# Tuning a nanobody against a bacterial ryanodine receptor protein

The nanobody studied here covers a mostly helical surface of the bacterial ryanodine receptor Ryr, where aromatic side chains lie among acidic and basic ones. Neighbouring loops, including a stretch near the N terminus, complete the site.

Target sequence: MKETYTPQSVDTSKINLPGSIMELVELLAQNSHDIWAQRRIQEGWTFGTSRDDVNKKHPCLVPYQQLPESEKEYDRDSVTATIKVIIALGYVIEKRKETFNDKKLHRFT

Starting nanobody: QLQLVESGGGLVQAGGSMRLSCAASRNIYLFSMGWHRQAPGKQRELVAKILNRWINYADSVKGRFTISRDNTKNTVYLQMNSLKVEDTAVYYCAAYDFAEKVFYWGQGTQVTVSS

The predicted pose of the binder on its target:
Amino acid sequence: MKETYTPQSVDTSKINLPGSIMELVELLAQNSHDIWAQRRIQEGWTFGTSRDDVNKKHPCLVPYQQLPESEKEYDRDSVTATIKVIIALGYVIEKRKETFNDKKLHRFT
Amino acid sequence: QLQLVESGGGLVQAGGSMRLSCAASRNIYLFSMGWHRQAPGKQRELVAKILNRWINYADSVKGRFTISRDNTKNTVYLQMNSLKVEDTAVYYCAAYDFAEKVFYWGQGTQVTVSS
Repeated sequence: MKETYTPQSVDTSKINLPGSIMELVELLAQNSHDIWAQRRIQEGWTFGTSRDDVNKKHPCLVPYQQLPESEKEYDRDSVTATIKVIIALGYVIEKRKETFNDKKLHRFT
Repeated sequence: QLQLVESGGGLVQAGGSMRLSCAASRNIYLFSMGWHRQAPGKQRELVAKILNRWINYADSVKGRFTISRDNTKNTVYLQMNSLKVEDTAVYYCAAYDFAEKVFYWGQGTQVTVSS
């Protein structure tokens, strides 16, 4: 008898993200889009107003800022879901404050 | 290709309940599934969406509508309670494919709420 695989994600229904994380969500959503676009371009896709698999045209092959908000929201949803799992698993996300020593480090790179 | 077929719509009195179903032609594990609606003369609007266990509702339906999915039946549901005349619309099932960045739409089912 074969058991049925039933995927179950972590329950994050009670996790609320503070407003300070929303800037991070936007940056990660943009990066996720850019990675997706890089792969499409490597596979020979270019922009077209409609999806065309024969000629490899895709309407989302534009900079993130030019995407419709409905498309950006899906990128944000995916990122948000991941961040909520990180928090639900007990991790903390903080932006490191820049100090004088950090400025010297950037100079050496 | 993904085909979506809605069912369960019809006429209901205000204050009543109705459950919509959306049957998918294949598994829906990798999609963000949702319900949208379009009232006459209005633009189509998001009602609810579900990604795994992450759920979002439009403000106008929070507390009254519940989206759920049964991946073993490739089916998504919308439970609509405390219906208002303003909920009258054609309801569409939608699936968003993150890998292809495309939407798949059903043909819609009419929901009419009478006073």

All structures and binding effects described here are computed predictions, not measurements. Residues are numbered sequentially along each chain, without an antibody numbering scheme. Each step changes a residue in one of the binder's recognition loops (CDR1, CDR2 or CDR3) and compares the variant with the parent sequence, the best design up to that point.

## Step 1: p.Lys101Asn

The binder's Lys101, in CDR3, forms a salt bridge with target Asp75, hydrogen bonds to His33 and rests against Trp36 and Cys60. Changing it to asparagine is predicted to reduce affinity, so the parent sequence stays. The variant cannot be placed reliably on the target, but a shorter, neutral side chain presumably gives up the charge pairing.

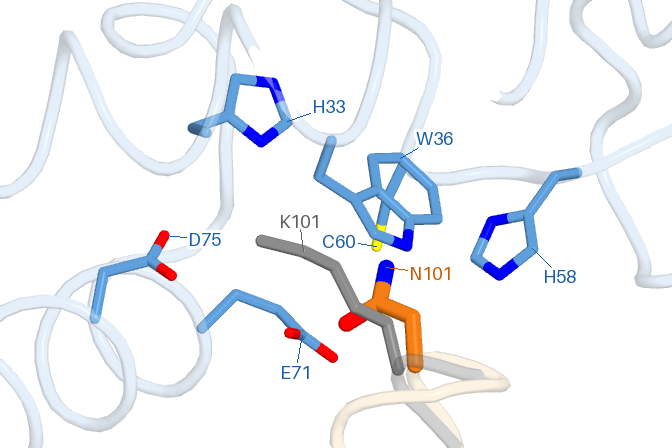
The p.Lys101Asn variant is overlaid on the parent's pose, with the old side chain gray, the new one orange and target residues, including Trp36 and Asp75, blue. Each close-up shows one of several predicted models, with close polar atoms joined by dashes; some don't hold up in repeat predictions, and the text doesn't count them.

## Step 2: p.Tyr96Asn

In the binder's CDR3, Tyr96 hydrogen bonds to target Glu71 and lies against both Glu71 and Tyr74. Carrying p.Tyr96Asn, the binder is expected to attach less firmly, and the change is dropped. The new contacts are uncertain. Asparagine can form hydrogen bonds, but probably lacks the reach and broad surface of the ring.

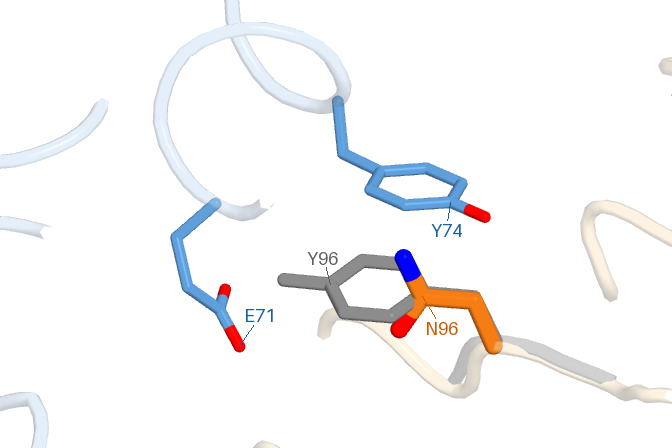
The p.Tyr96Asn variant is laid onto the parent's pose beside target Glu71 and Tyr74.

## Step 3: p.Trp54Asp

Binder Trp54, in CDR2, leans on target Lys84. Once p.Trp54Asp is introduced, the modelled interaction strengthens, and this variant becomes the parent sequence. Asp54 only grazes target Thr12, Ala81 and Lys84, so close contacts do not explain the gain. A negative charge near Lys84 may suit this spot better than a bulky ring.

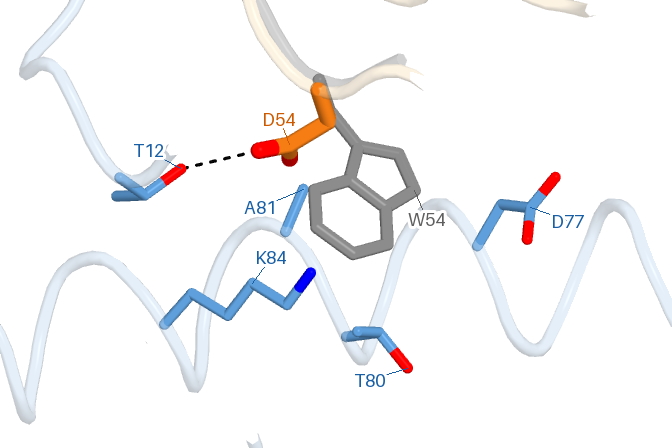
The p.Trp54Asp change appears with target Thr12, Asp77, Thr80, Ala81 and Lys84.

## Step 4: p.Lys101Asn

In the new parent sequence, binder Lys101 still pairs with target Asp75 and touches Trp36 and Cys60. Here p.Lys101Asn is computed to be a strongly affinity-reducing change, and lysine stays. No dependable pose emerges, though the change in CDR2 evidently does not make this lysine dispensable.

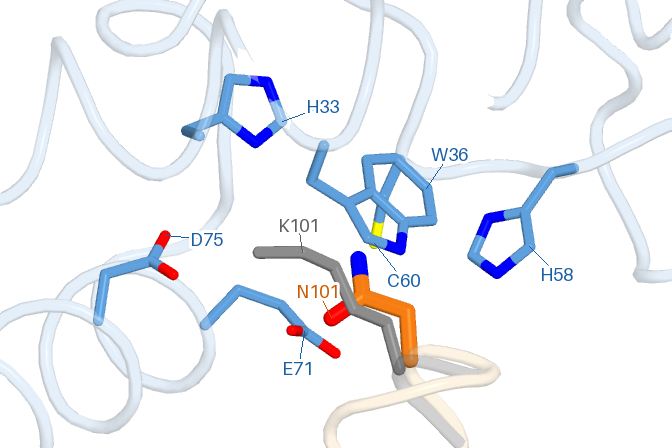
The p.Lys101Asn variant is superimposed on the parent's pose near target Trp36, Cys60 and Asp75.

## Step 5: p.Ser32Arg

The binder's Ser32, in CDR1, sits against target Tyr74. With arginine there, the binder is predicted to attach far less firmly, so serine is retained. The bound arrangement is unclear. Binder Tyr96, Phe98 and Phe103 also gather around Tyr74, which may leave no room for a long, charged side chain.

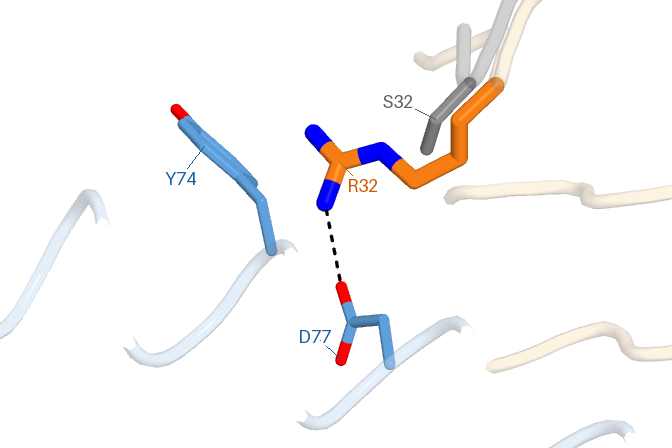
The p.Ser32Arg change is shown with target Tyr74 and Asp77.

## Step 6: p.Leu51Ala

Leu51, in the binder's CDR2, makes only glancing contact with target Asp77. Once alanine replaces it, the predicted interaction weakens sharply, and the parent sequence stands. The variant has no trustworthy pose, and so light a contact does not explain the loss. Leucine may help to shape the loop or shield its neighbours from water.

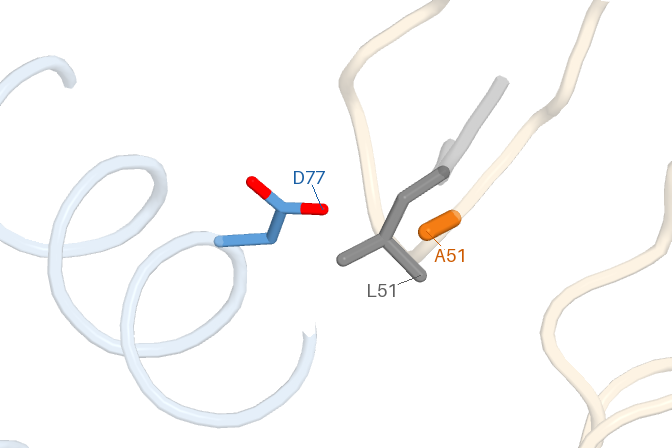
The p.Leu51Ala change is drawn beside target Asp77.

## Step 7: p.Lys101Gly

This change removes the binder side chain that runs past target Trp36 and Cys60 to Asp75. It is predicted to reduce affinity greatly and is set aside. Although the resulting contacts are unknown, glycine offers neither charge nor side-chain packing, and it may also loosen CDR3.

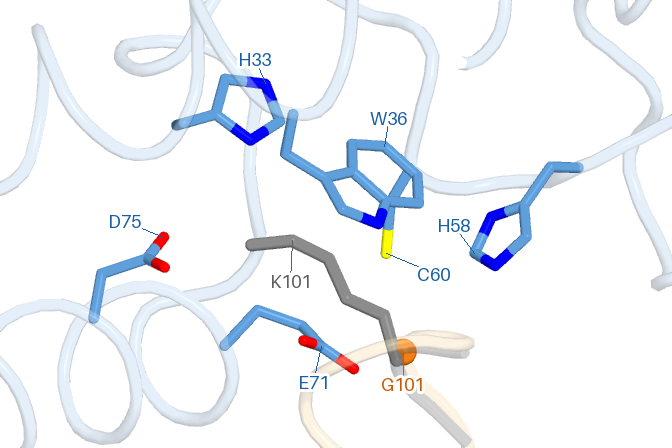
The p.Lys101Gly variant is placed on the parent's pose with target Trp36, Cys60 and Asp75.

## Step 8: p.Tyr96Val

Valine replaces binder Tyr96, which touches target Tyr74 and hydrogen bonds to Glu71. Carrying p.Tyr96Val, the binder is expected to hold on much less firmly, so tyrosine remains. The modelled complex is too uncertain to interpret. Since neither polar asparagine nor nonpolar valine substitutes, the site probably favors a long aromatic side chain with a polar tip.

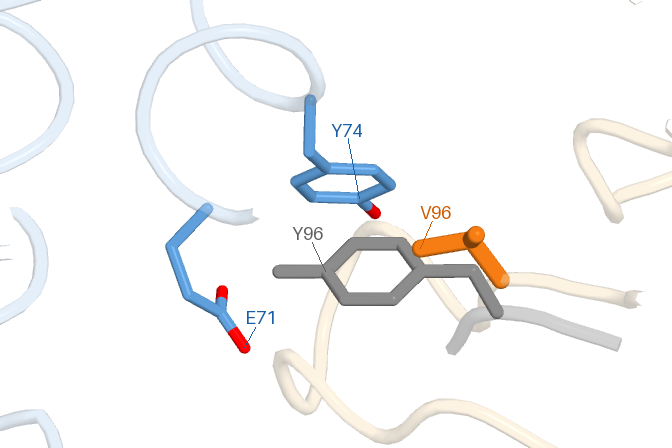
The p.Tyr96Val change appears beside target Glu71 and Tyr74.

## Step 9: p.Arg53Ser

In the parent sequence, Arg53 of CDR2 rests against target Asp11. Once p.Arg53Ser is introduced, the computed interaction strengthens, and the change is carried forward with Asp54.

Ser53 hydrogen bonds to the backbone and side chain of target Thr12 and touches Ser13, while binder Asp54 now settles against target Lys84. A small polar residue may let CDR2 fit more closely along the target's N-terminal loop.

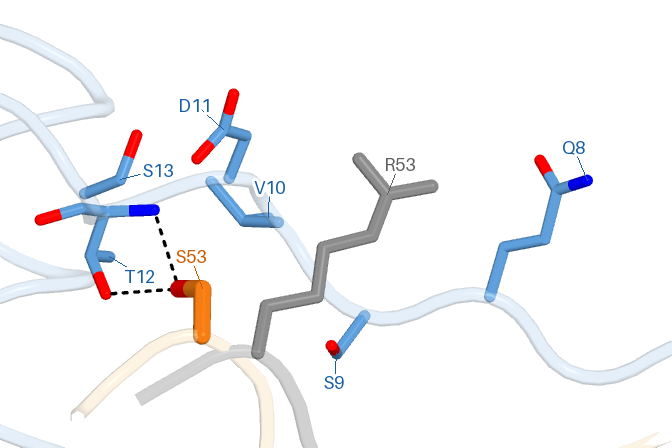
The p.Arg53Ser change is shown along target residues Gln8 to Ser13.

## Step 10: p.Lys101Leu

Leucine takes the place of binder Lys101, which contacts target Trp36 and Cys60 and pairs with Asp75. In the predictions this is a strongly affinity-reducing change, and it is discarded. Its position in the complex is unresolved. Leucine supplies hydrocarbon without charge, so the result suggests that nonpolar bulk alone is insufficient here.

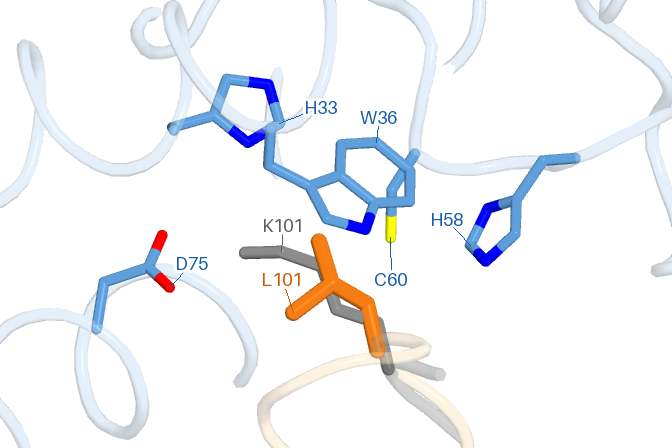
The p.Lys101Leu change is drawn among target His33, Trp36, His58, Cys60 and Asp75.

## Step 11: p.Phe98Ala

The binder's Phe98, in CDR3, lies against target Tyr74 and Ser78. With p.Phe98Ala, the binder is predicted to attach far more loosely, and phenylalanine is kept. No reliable geometry is available, but cutting the side chain back to a methyl group likely leaves a gap over the target helix.

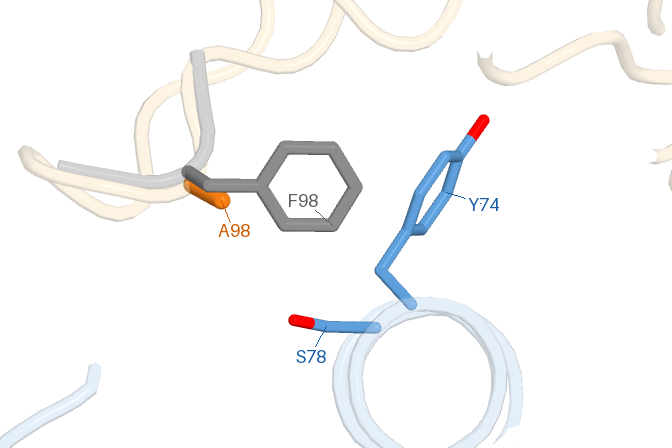
The p.Phe98Ala change appears with target Tyr74 and Ser78.

## Step 12: p.Asn52Ser

Binder Asn52, in CDR2, contacts target Ser9. Once serine is introduced, the modelled interaction persists essentially unaltered, and the parent sequence is retained. Ser52 only brushes Ser9, which suggests that the closer contact contributes little.

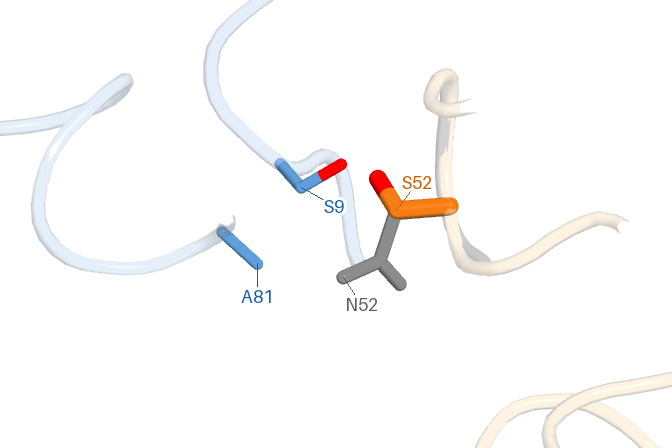
The p.Asn52Ser change is shown with target Ser9 and Ala81.

## Step 13: p.Phe103Leu

Phe103, in the binder's CDR3, is another neighbour of target Tyr74. The p.Phe103Leu change is predicted to enhance affinity and joins the parent sequence. Leucine touches the same tyrosine, so the contacts offer no clear explanation. Its smaller side chain may fit more comfortably among the surrounding rings.

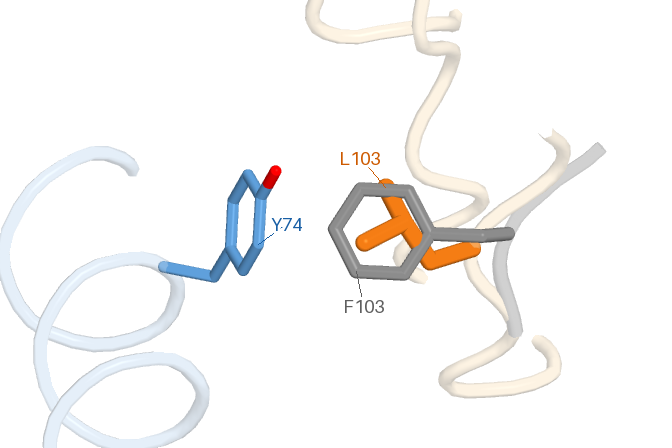
The p.Phe103Leu change is drawn next to target Tyr74.

## Step 14: p.Glu100Gln

Binder Glu100, in CDR3, forms salt bridges with target Arg40 and Arg51, lies along Arg51 and makes backbone hydrogen bonds with Arg51 and His58. Carrying p.Glu100Gln, the binder is expected to attach about as firmly, so glutamate stays.

Gln100 loses the salt bridges but hydrogen bonds to Arg51, still rests on it and keeps the backbone link to His58. These contacts may compensate, or the charge pairs may add little in competition with water.

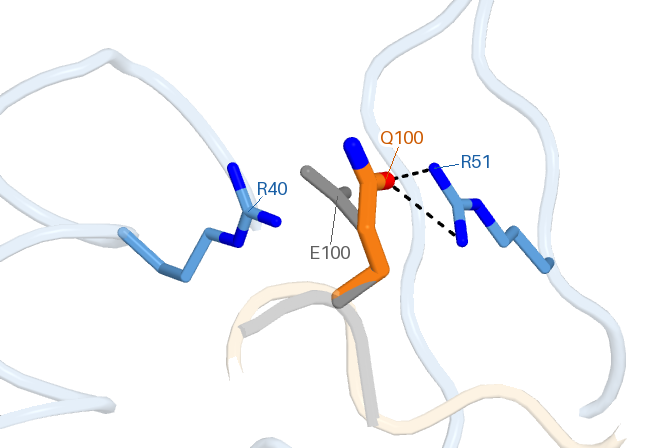
The p.Glu100Gln change appears with target Arg40 and Arg51.

## Step 15: p.Asp54Glu

In the current parent sequence, Asp54 touches target Lys84 and forms a salt bridge with it. Once p.Asp54Glu is introduced, the predicted interaction strengthens, and the change is adopted.

Longer by one methylene group, Glu54 keeps its hold on Lys84 and also reaches target Thr80 and Ala81, while binder Leu51 gains contact with target Ser78. In exchange, binder Asn52 loses its packing against target Ser9, and binder Ser53 loses hydrogen bonds to the backbone of target Val10 and Thr12. A closer fit to the helix seems to outweigh these loop contacts.

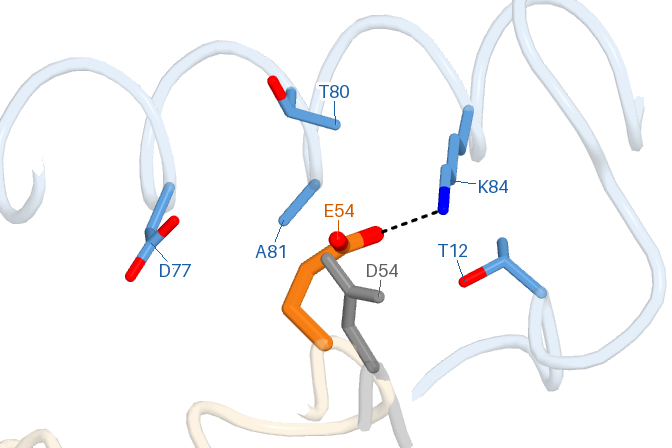
The p.Asp54Glu change is shown with target Thr12, Asp77, Thr80, Ala81 and Lys84.

## Step 16: p.Glu100Asp

This change shortens binder Glu100, the partner of target Arg40, Arg51 and His58. It is computed to be roughly affinity-neutral and is not carried forward. Asp100 preserves the salt bridges, the packing against Arg51 and the backbone bond with His58, though not the one with Arg51. The position appears tolerant of modest differences in length as well as charge.

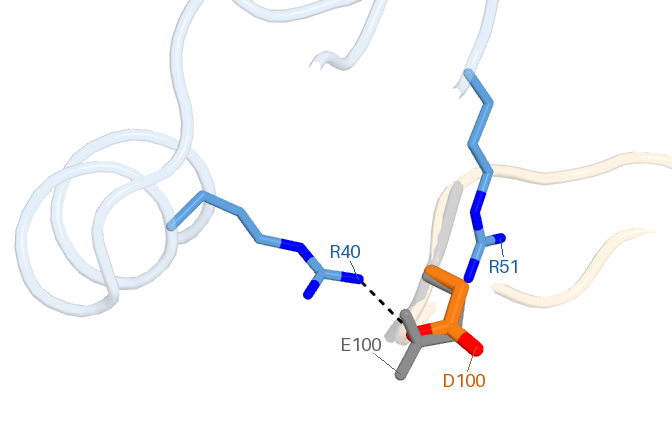
The p.Glu100Asp change is drawn with target Arg40 and Arg51.

## The resulting design

The best design overall carries p.Arg53Ser/p.Trp54Glu/p.Phe103Leu. It is predicted to bind far better than the starting nanobody, and its interface is modelled with confidence.

Final sequence: QLQLVESGGGLVQAGGSMRLSCAASRNIYLFSMGWHRQAPGKQRELVAKILNSEINYADSVKGRFTISRDNTKNTVYLQMNSLKVEDTAVYYCAAYDFAEKVLYWGQGTQVTVSS

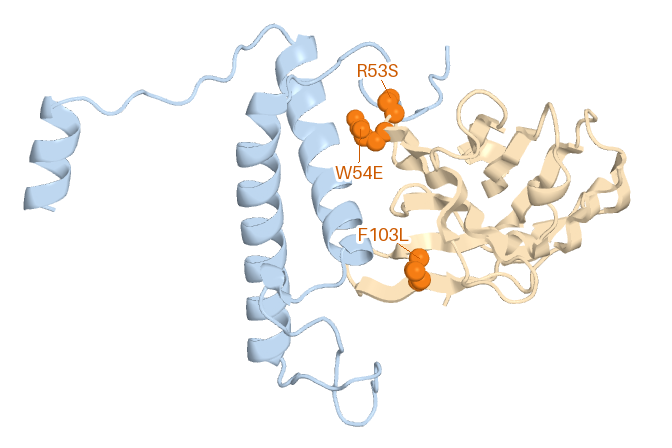
The whole final complex shows the target in pale blue and the binder in pale orange, with side chains that differ from the start as orange spheres.

## What this target wants from a binder

The predictions favor a long, positively charged side chain at binder position 101, passing target Trp36 and Cys60 to reach Asp75. Around target Tyr74, they favor aromatic rings at binder positions 96 and 98, a small residue at 32, and leucine over phenylalanine at 103.

In CDR2, the preferred combination is nonpolar leucine at 51, small polar serine at 53 and an acid at 54, best of those tried a glutamate that pairs with target Lys84. Binder Tyr29 against target Pro7, and binder Lys49 paired with target Asp77, appear in both the starting and final models, but their importance is untested.

Binder positions 52 and 100 accept conservative changes with little predicted effect. The models argue against replacing Lys101 with a shorter neutral residue, removing the ring at 96 or 98, trimming Leu51 to alanine or putting a bulky, charged arginine at 32.